Side-chain changes in a minibinder against FMN reductase

The target was an FMN reductase from Pseudomonadota: MSRTLKVVALSGGPYRPSRTLVLTQALLAELARHLNIESRLIELTDIARPLGSALSRAELSAEVEAQLQAIENADLLIVASPVYRGSYPGLLKHLFDLVDLNALIDTPVLLAATGGSERHALVLDHQLRPLFSFFQALTLPIGVYASEADFANYQITSEPLKARIRLAAERAVPLFGAHSKQLLKTA

The starting design was an 89-residue minibinder: NKRVEEAKKKVAKDGEELLNVMKEKVKAEGGPKSEEGKEEADKKFLEYLGNVFPEFDQQHLEDFTREEVAQVKAYMKELAAELLEKFKQ

Backbone model:
Amino acid sequence: MSRTLKVVALSGGPYRPSRTLVLTQALLAELARHLNIESRLIELTDIARPLGSALSRAELSAEVEAQLQAIENADLLIVASPVYRGSYPGLLKHLFDLVDLNALIDTPVLLAATGGSERHALVLDHQLRPLFSFFQALTLPIGVYASEADFANYQITSEPLKARIRLAAERAVPLFGAHSKQLLKTA
Amino acid sequence: NKRVEEAKKKVAKDGEELLNVMKEKVKAEGGPKSEEGKEEADKKFLEYLGNVFPEFDQQHLEDFTREEVAQVKAYMKELAAELLEKFKQ
């Protein structure tokens, strides 16, 4: 059995350029240093219009449907969201309104967020985590919050943020030890 | 107004950072090779610049009055012309 983990990383910002995307990429890159992964990066920007115009999953294009299926089949899901109006963007919620109710049971989820200031750091626990608790997902206790001050020229420049990213990736490893290389028994 | 001036400084910083990134991308690609290529680069820059204010509004203007938001938005429109000129240089 391969120990390659399917990691799906969702950048929840609807605009380019995106600091949320930069954070998402950094998390994915750091995880790849610690785990044997097959990765998929989903940018909400790429699917925003067909997603936003759909009232039901049947209305989705094959391209958007494939992204939902990737999320539903992930071994680890990274969800990074900008803070809009004190919460996550409505389009991000709409995406998850279309995800199969049972698909994320026991799925490990690493939460991240970007905001304009430190004011909204608890968006991770008060807005994002309850969404994934509904899905019975296994959100990691650690999350990663970044403010605008952590970036320059759309690059991460904050050593504390870089250290937090490394810590988040390290904390993910034991959760997947049974699924990665040595400890997982075949079902 | 102190917080409007602070917000103007922040959105100007966002605009300048976009300028830096987009100029480096054009430089890395060897520069535009025709008037059509130059126009396309300018159009792309303006498109991305147009995204700066909506995202800034979502993340930085939470407690601002309508008048304060309008002042920052007006400033960004004025700044956009300046940033485009810098991009073309």

The site consisted mostly of target loops. The binder's first helix lay against target P17, R19, E148 and the loop around N153, while its second helix ran past target Y15, R16, Y84 and R85. The binder loop that followed reached target G116, R119 and H120. All structures here, and all gains, losses and neutral effects, were computed rather than measured. Each variant was made from, and compared with, the working design, meaning the best one up to that point.

Variant 1. L18I in the first helix and N51D in the second gave a design that was inferior by the score. Isoleucine kept the leucine's contact with target P17 and also reached Y154. Aspartate, like the asparagine, lay against target Y15 and hydrogen bonded to the R16 backbone. With so much preserved, the contacts did not explain the decline.

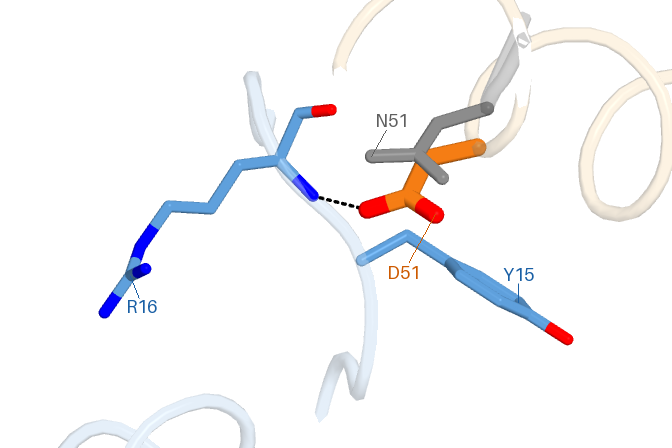
N51D beside target Y15 and R16, with the old side chain in gray, the new one in orange and target residues in blue. Dashes in these pictures mark polar contacts in a single prediction; the discussion ignores those that don't recur across predictions.

Variant 2. L18P, in the first helix, was far inferior. Leucine had rested on target P17, but with proline the binder could not be placed reliably. Proline lacks the backbone hydrogen that a helix needs, so it probably disturbed the helix as well as the local packing.

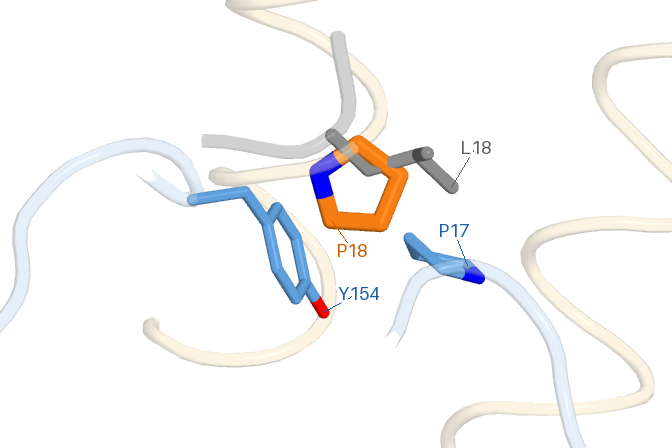
L18P with target P17 and Y154.

Variant 3. The loop change P32F left the score essentially unchanged and was not kept. Neither proline nor phenylalanine made a lasting contact with the target, so the new ring apparently had little to offer. Elsewhere, binder V52 came against target P17 without evident benefit.

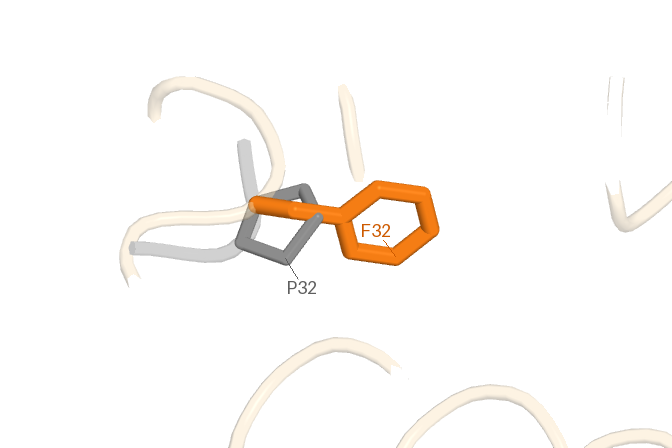
P32F, with no target residue near enough to be drawn.

Variant 4. On its own, N51D was inferior by the score. Aspartate stayed against target Y15 but lost the hydrogen bond to the R16 backbone, and binder D57 lost its salt bridge to target R85. Since that backbone bond had survived in variant 1, a general preference for a neutral amide here seemed a better explanation than any single bond.

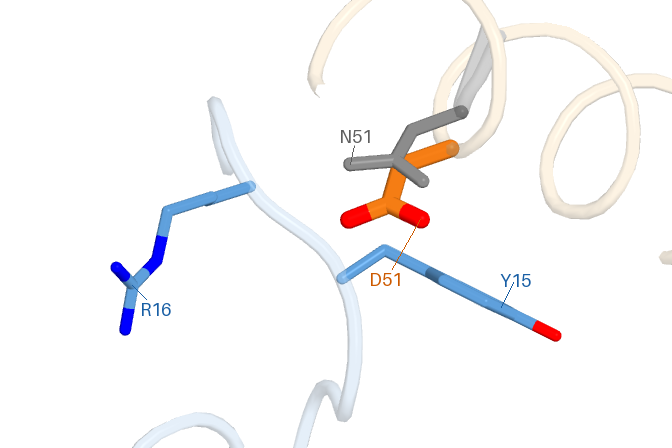
N51D alongside target Y15 and R16.

Variant 5. Two charge reversals, E17K in the first helix and E62K in the loop after the second, proved inferior. Binder E17 had formed a salt bridge with target R19, and E62 had engaged target R119 and H120. The first lysine only grazed target N153, the second found no stable partner, and binder D63 also let go of target R119. Repulsion by the arginines was a likely cause, though the two changes were not separated.

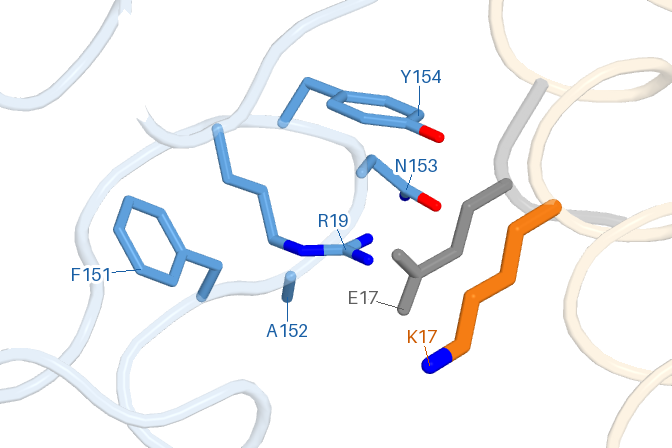
E17K near target R19, A152 and N153.

Variant 6. H60N, in the loop just past the second helix, was superior by the score and entered the working design. Asparagine kept the histidine's hydrogen bond to target E148 but gave up its packing against G116. Binder K10 now reached both target E148 and the G116 backbone, and binder V52 met target P17, although Q58 lost some contact with target R85. The smaller side chain may have made room for the lysine.

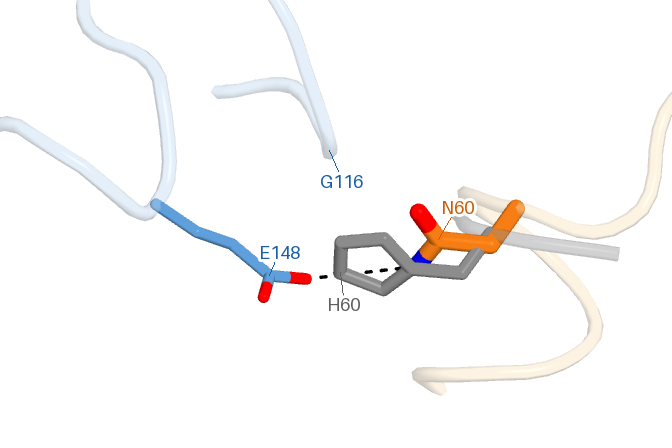
H60N with target G116 and E148.

Variant 7. Combining E17F with Q58N, in the second helix, made the design far inferior. Phenylalanine lay against target N153 and Y154 but could not replace the salt bridge to R19. Asparagine still touched target Y84 and hydrogen bonded to R85, though the bond between backbones was gone. Binder K10 and L18 lost their contacts with target G116 and P17, respectively, suggesting that the first helix had shifted. Either change could have been responsible.

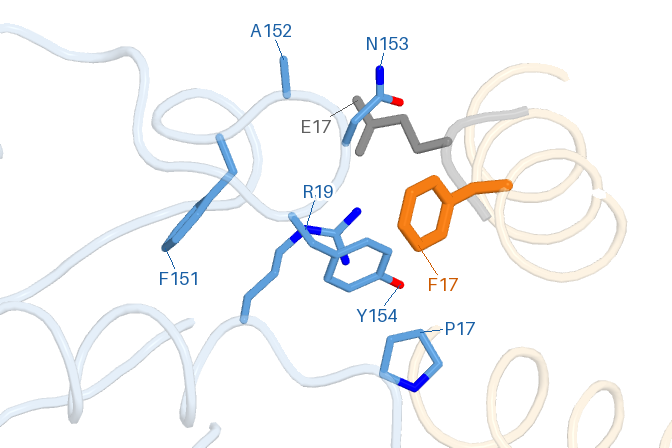
E17F among target P17, R19, N153 and Y154.

Variant 8. L18T with Q58Y came out about level with the working design, and neither was adopted. Threonine only brushed target P17, where leucine had packed. Tyrosine preserved the glutamine's contact with target Y84 and its backbone bond to R85, and added packing against Y15. A gain at one position may have offset a loss at the other, or both may have mattered little.

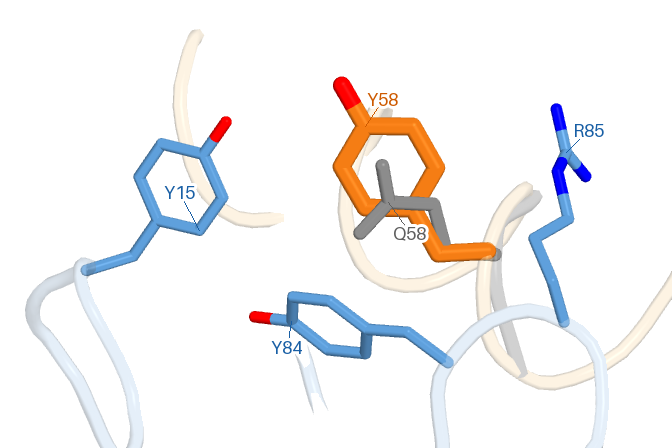
Q58Y beside target Y15, Y84 and R85.

Variant 9. F56L and Q58A, both in the second helix, were together far inferior by the score. No dependable model of the complex emerged. Binder F56 had scarcely reached target E148, whereas Q58 had lain against target Y84. Trimming both might have removed support within the binder as well as at the interface, but there were no reliable new contacts to confirm this.

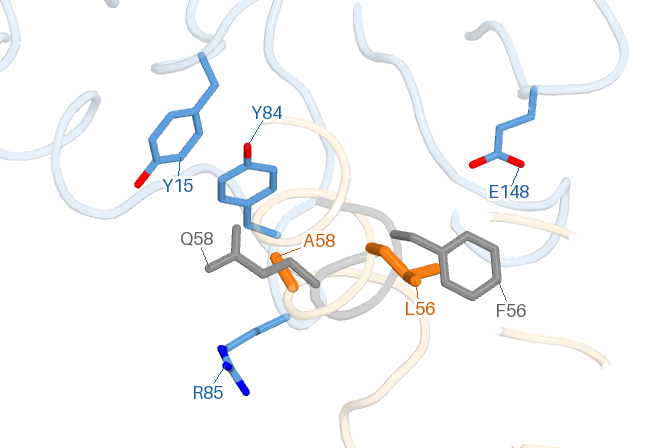
Q58A and F56L with target Y15, Y84, R85 and E148.

Variant 10. The first-helix pair K10R and D14N was superior and was carried forward with H60N. Arginine kept the lysine's bond to the target G116 backbone and formed a salt bridge with E148. Binder D14 had paired with target R19, but at the price of sitting near the equally negative E148; asparagine hydrogen bonded to both. Together the changes probably suited this mixed patch of charge better, even though binder E17 lost its bond to the target N153 backbone.

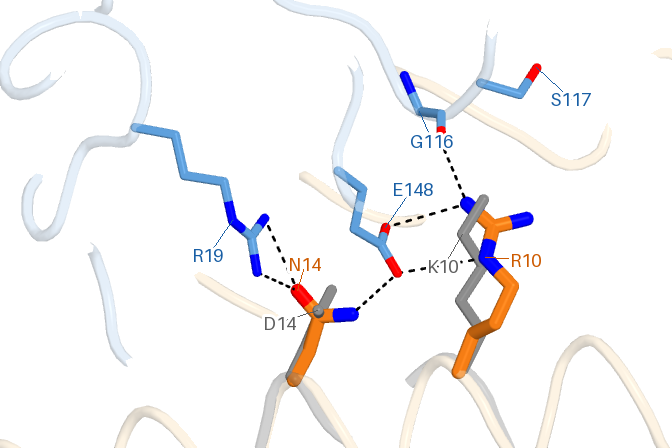
K10R and D14N near target R19, G116 and E148.

Variant 11. Y48F, in the second helix, made no appreciable difference to the score, and tyrosine stayed. Both rings packed against target R16 and P17, which suggested that the ring supplied the useful contact and the hydroxyl added little.

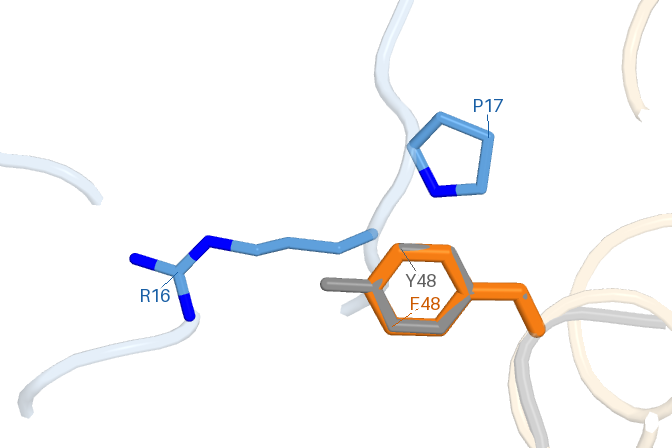
Y48F beside target R16 and P17.

Variant 12. Enlarging a residue on each helix, through L18F and V52L, produced a far inferior design. Both original side chains had rested on target P17. Phenylalanine still did, but the new leucine merely skimmed target Y154, and binder Y48 lost P17 too. The hydrophobic cluster around that proline probably could not take both larger groups at once.

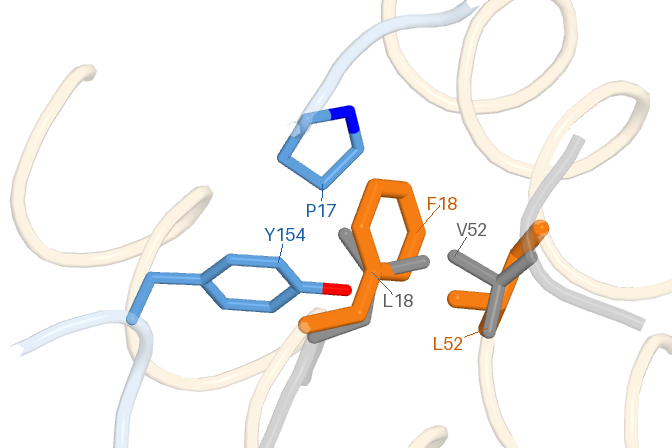
L18F and V52L with target P17 and Y154.

Variant 13. By the score, N51F with N60D was far inferior. The binder's placement became uncertain, leaving only the old contacts to reason from. Binder N51 had fitted against target Y15 and R16 and bonded to the R16 backbone, a role ill suited to a bulky nonpolar ring. N60 had sat loosely beside target E148, which could repel an aspartate. Either mismatch might have contributed.

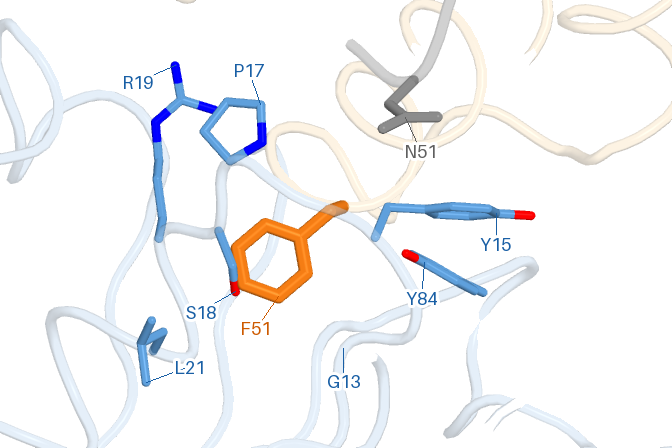
N51F, laid onto the earlier design's pose, near target Y15, P17, R19 and Y84.

Variant 14. K13L in the first helix and Q59V in the second were far inferior as a pair. Binder K13 had hardly touched target F151, and leucine made no persistent contact. Q59, however, had hydrogen bonded to the backbone of target V83 and T114 while packing against Y84 and G115. Short, nonpolar valine made only glancing contacts, and binder E55 and D57 lost their bonds to target Y84 and R85. Q59V was thus the likelier cause, although it was not tested alone.

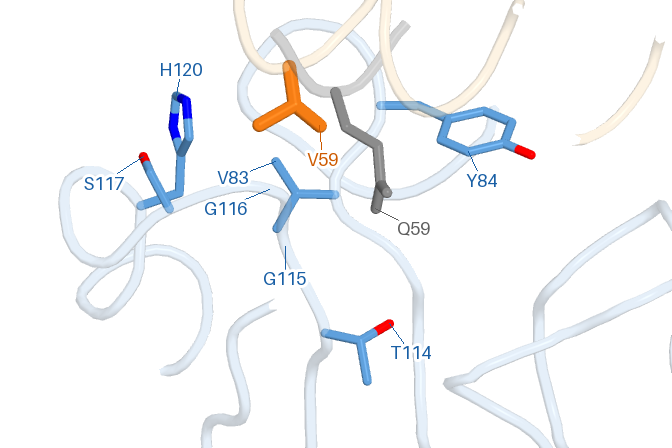
Q59V among target V83, Y84, T114 and G115.

Variant 15. The single change Q58H was far inferior by the score. Glutamine had packed against target Y84, its backbone bonded to that of R85, but histidine yielded no trustworthy arrangement of the complex. Size alone seemed an unlikely reason, since tyrosine had been accommodated in variant 8, and the contacts left the result unexplained.

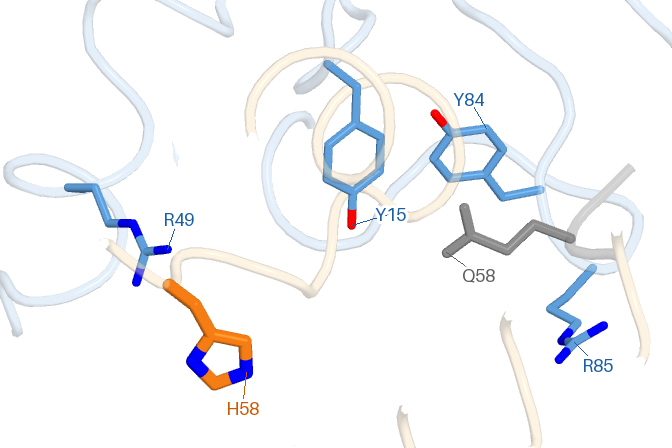
Q58H, superimposed on the earlier design's pose, with target Y15, R49, Y84 and R85.

Variant 16. P54H and D57F, both in the second helix, proved superior and joined the working design. Proline had by then no stable contact, whereas histidine packed against target Y15 and hydrogen bonded to it. Phenylalanine gave up the aspartate's salt bridge and backbone bond to target R85 and found no lasting partner, while binder Q58 regained a hydrogen bond to that arginine. The new Y15 contact, or relief of a proline within a helix, could have accounted for the gain, but neither change was isolated.

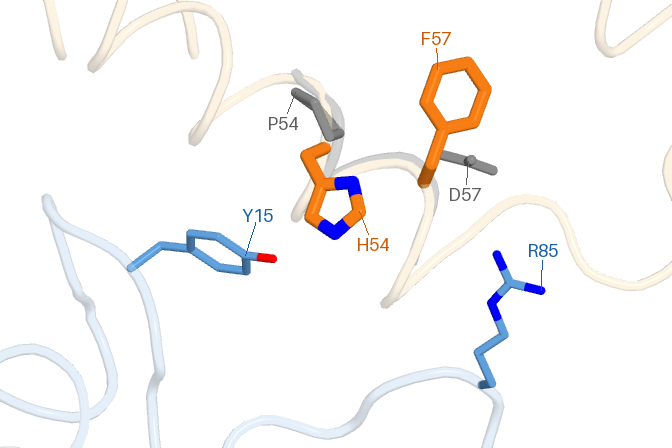
P54H and D57F with target Y15 and R85.

Variant 17. With E17S the score stayed about the same, so glutamate was retained. Serine lost the salt bridge to target R19 but bonded to the N153 backbone and touched Y154, while binder N14 and N20 gained packing against target E148 and N153. The salt bridge therefore appeared replaceable when a small polar residue made other contacts.

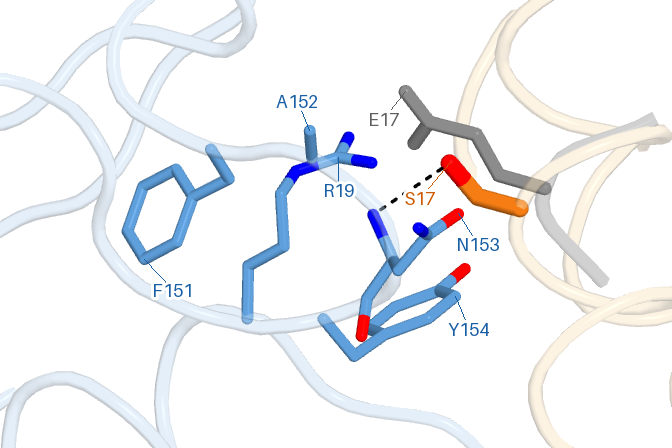
E17S near target R19, N153 and Y154.

Variant 18. N51G together with Q58H was inferior by the score. Glycine lost the asparagine's hold on target R16 and barely reached Y15, and binder V52 came away from target P17. Histidine this time kept the packing against target Y84 and the backbone bond to R85, but lacked the glutamine's additional bond to that arginine. These losses, perhaps with glycine loosening the helix, plausibly explained the decline.

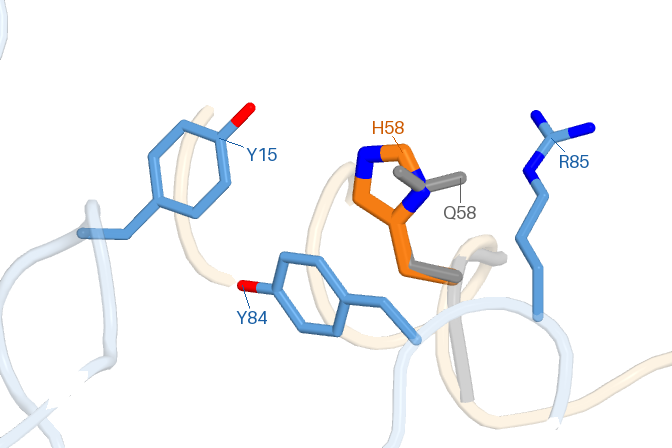
Q58H beside target Y15, Y84 and R85.

The best design overall was variant 16, which carried K10R, D14N, P54H, D57F and H60N. It was far superior to the start by the score, and its interface was predicted with confidence. Its sequence was: NKRVEEAKKRVAKNGEELLNVMKEKVKAEGGPKSEEGKEEADKKFLEYLGNVFHEFFQQNLEDFTREEVAQVKAYMKELAAELLEKFKQ

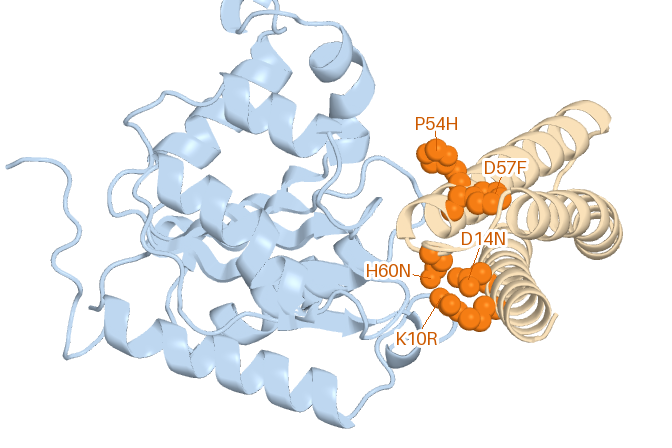
The final complex, with the target in pale blue, the binder in pale orange and the side chains that differ from the start as orange spheres.

On the binder's first helix, the predictions favored arginine at 10 together with a neutral amide at 14, matching the neighboring opposite charges of target E148 and R19. Position 17 accepted glutamate or serine, while N20 and V21, never varied, met target N153. Around target P17, the preferred arrangement was a hydrophobic cluster of binder L18, V52 and either tyrosine or phenylalanine at 48.

Along the second helix and the following loop, the predictions favored side chains able to hydrogen bond: asparagine at 51 for the target R16 backbone, histidine at 54 (introduced with F57) for target Y15, and glutamines at 58 and 59 around target Y84, which binder E55 also engaged. Asparagine was preferred to histidine at 60, and acidic residues at 62 and 63 complemented target R119.

The changes most clearly disfavored were proline at 18, aspartate at 51 and histidine at 58, each tested alone. With less certainty, the paired changes argued against lysines facing target R19 and R119, extra bulk around target P17, and replacing the binder amides at 51 and 59 that reached the target's backbone.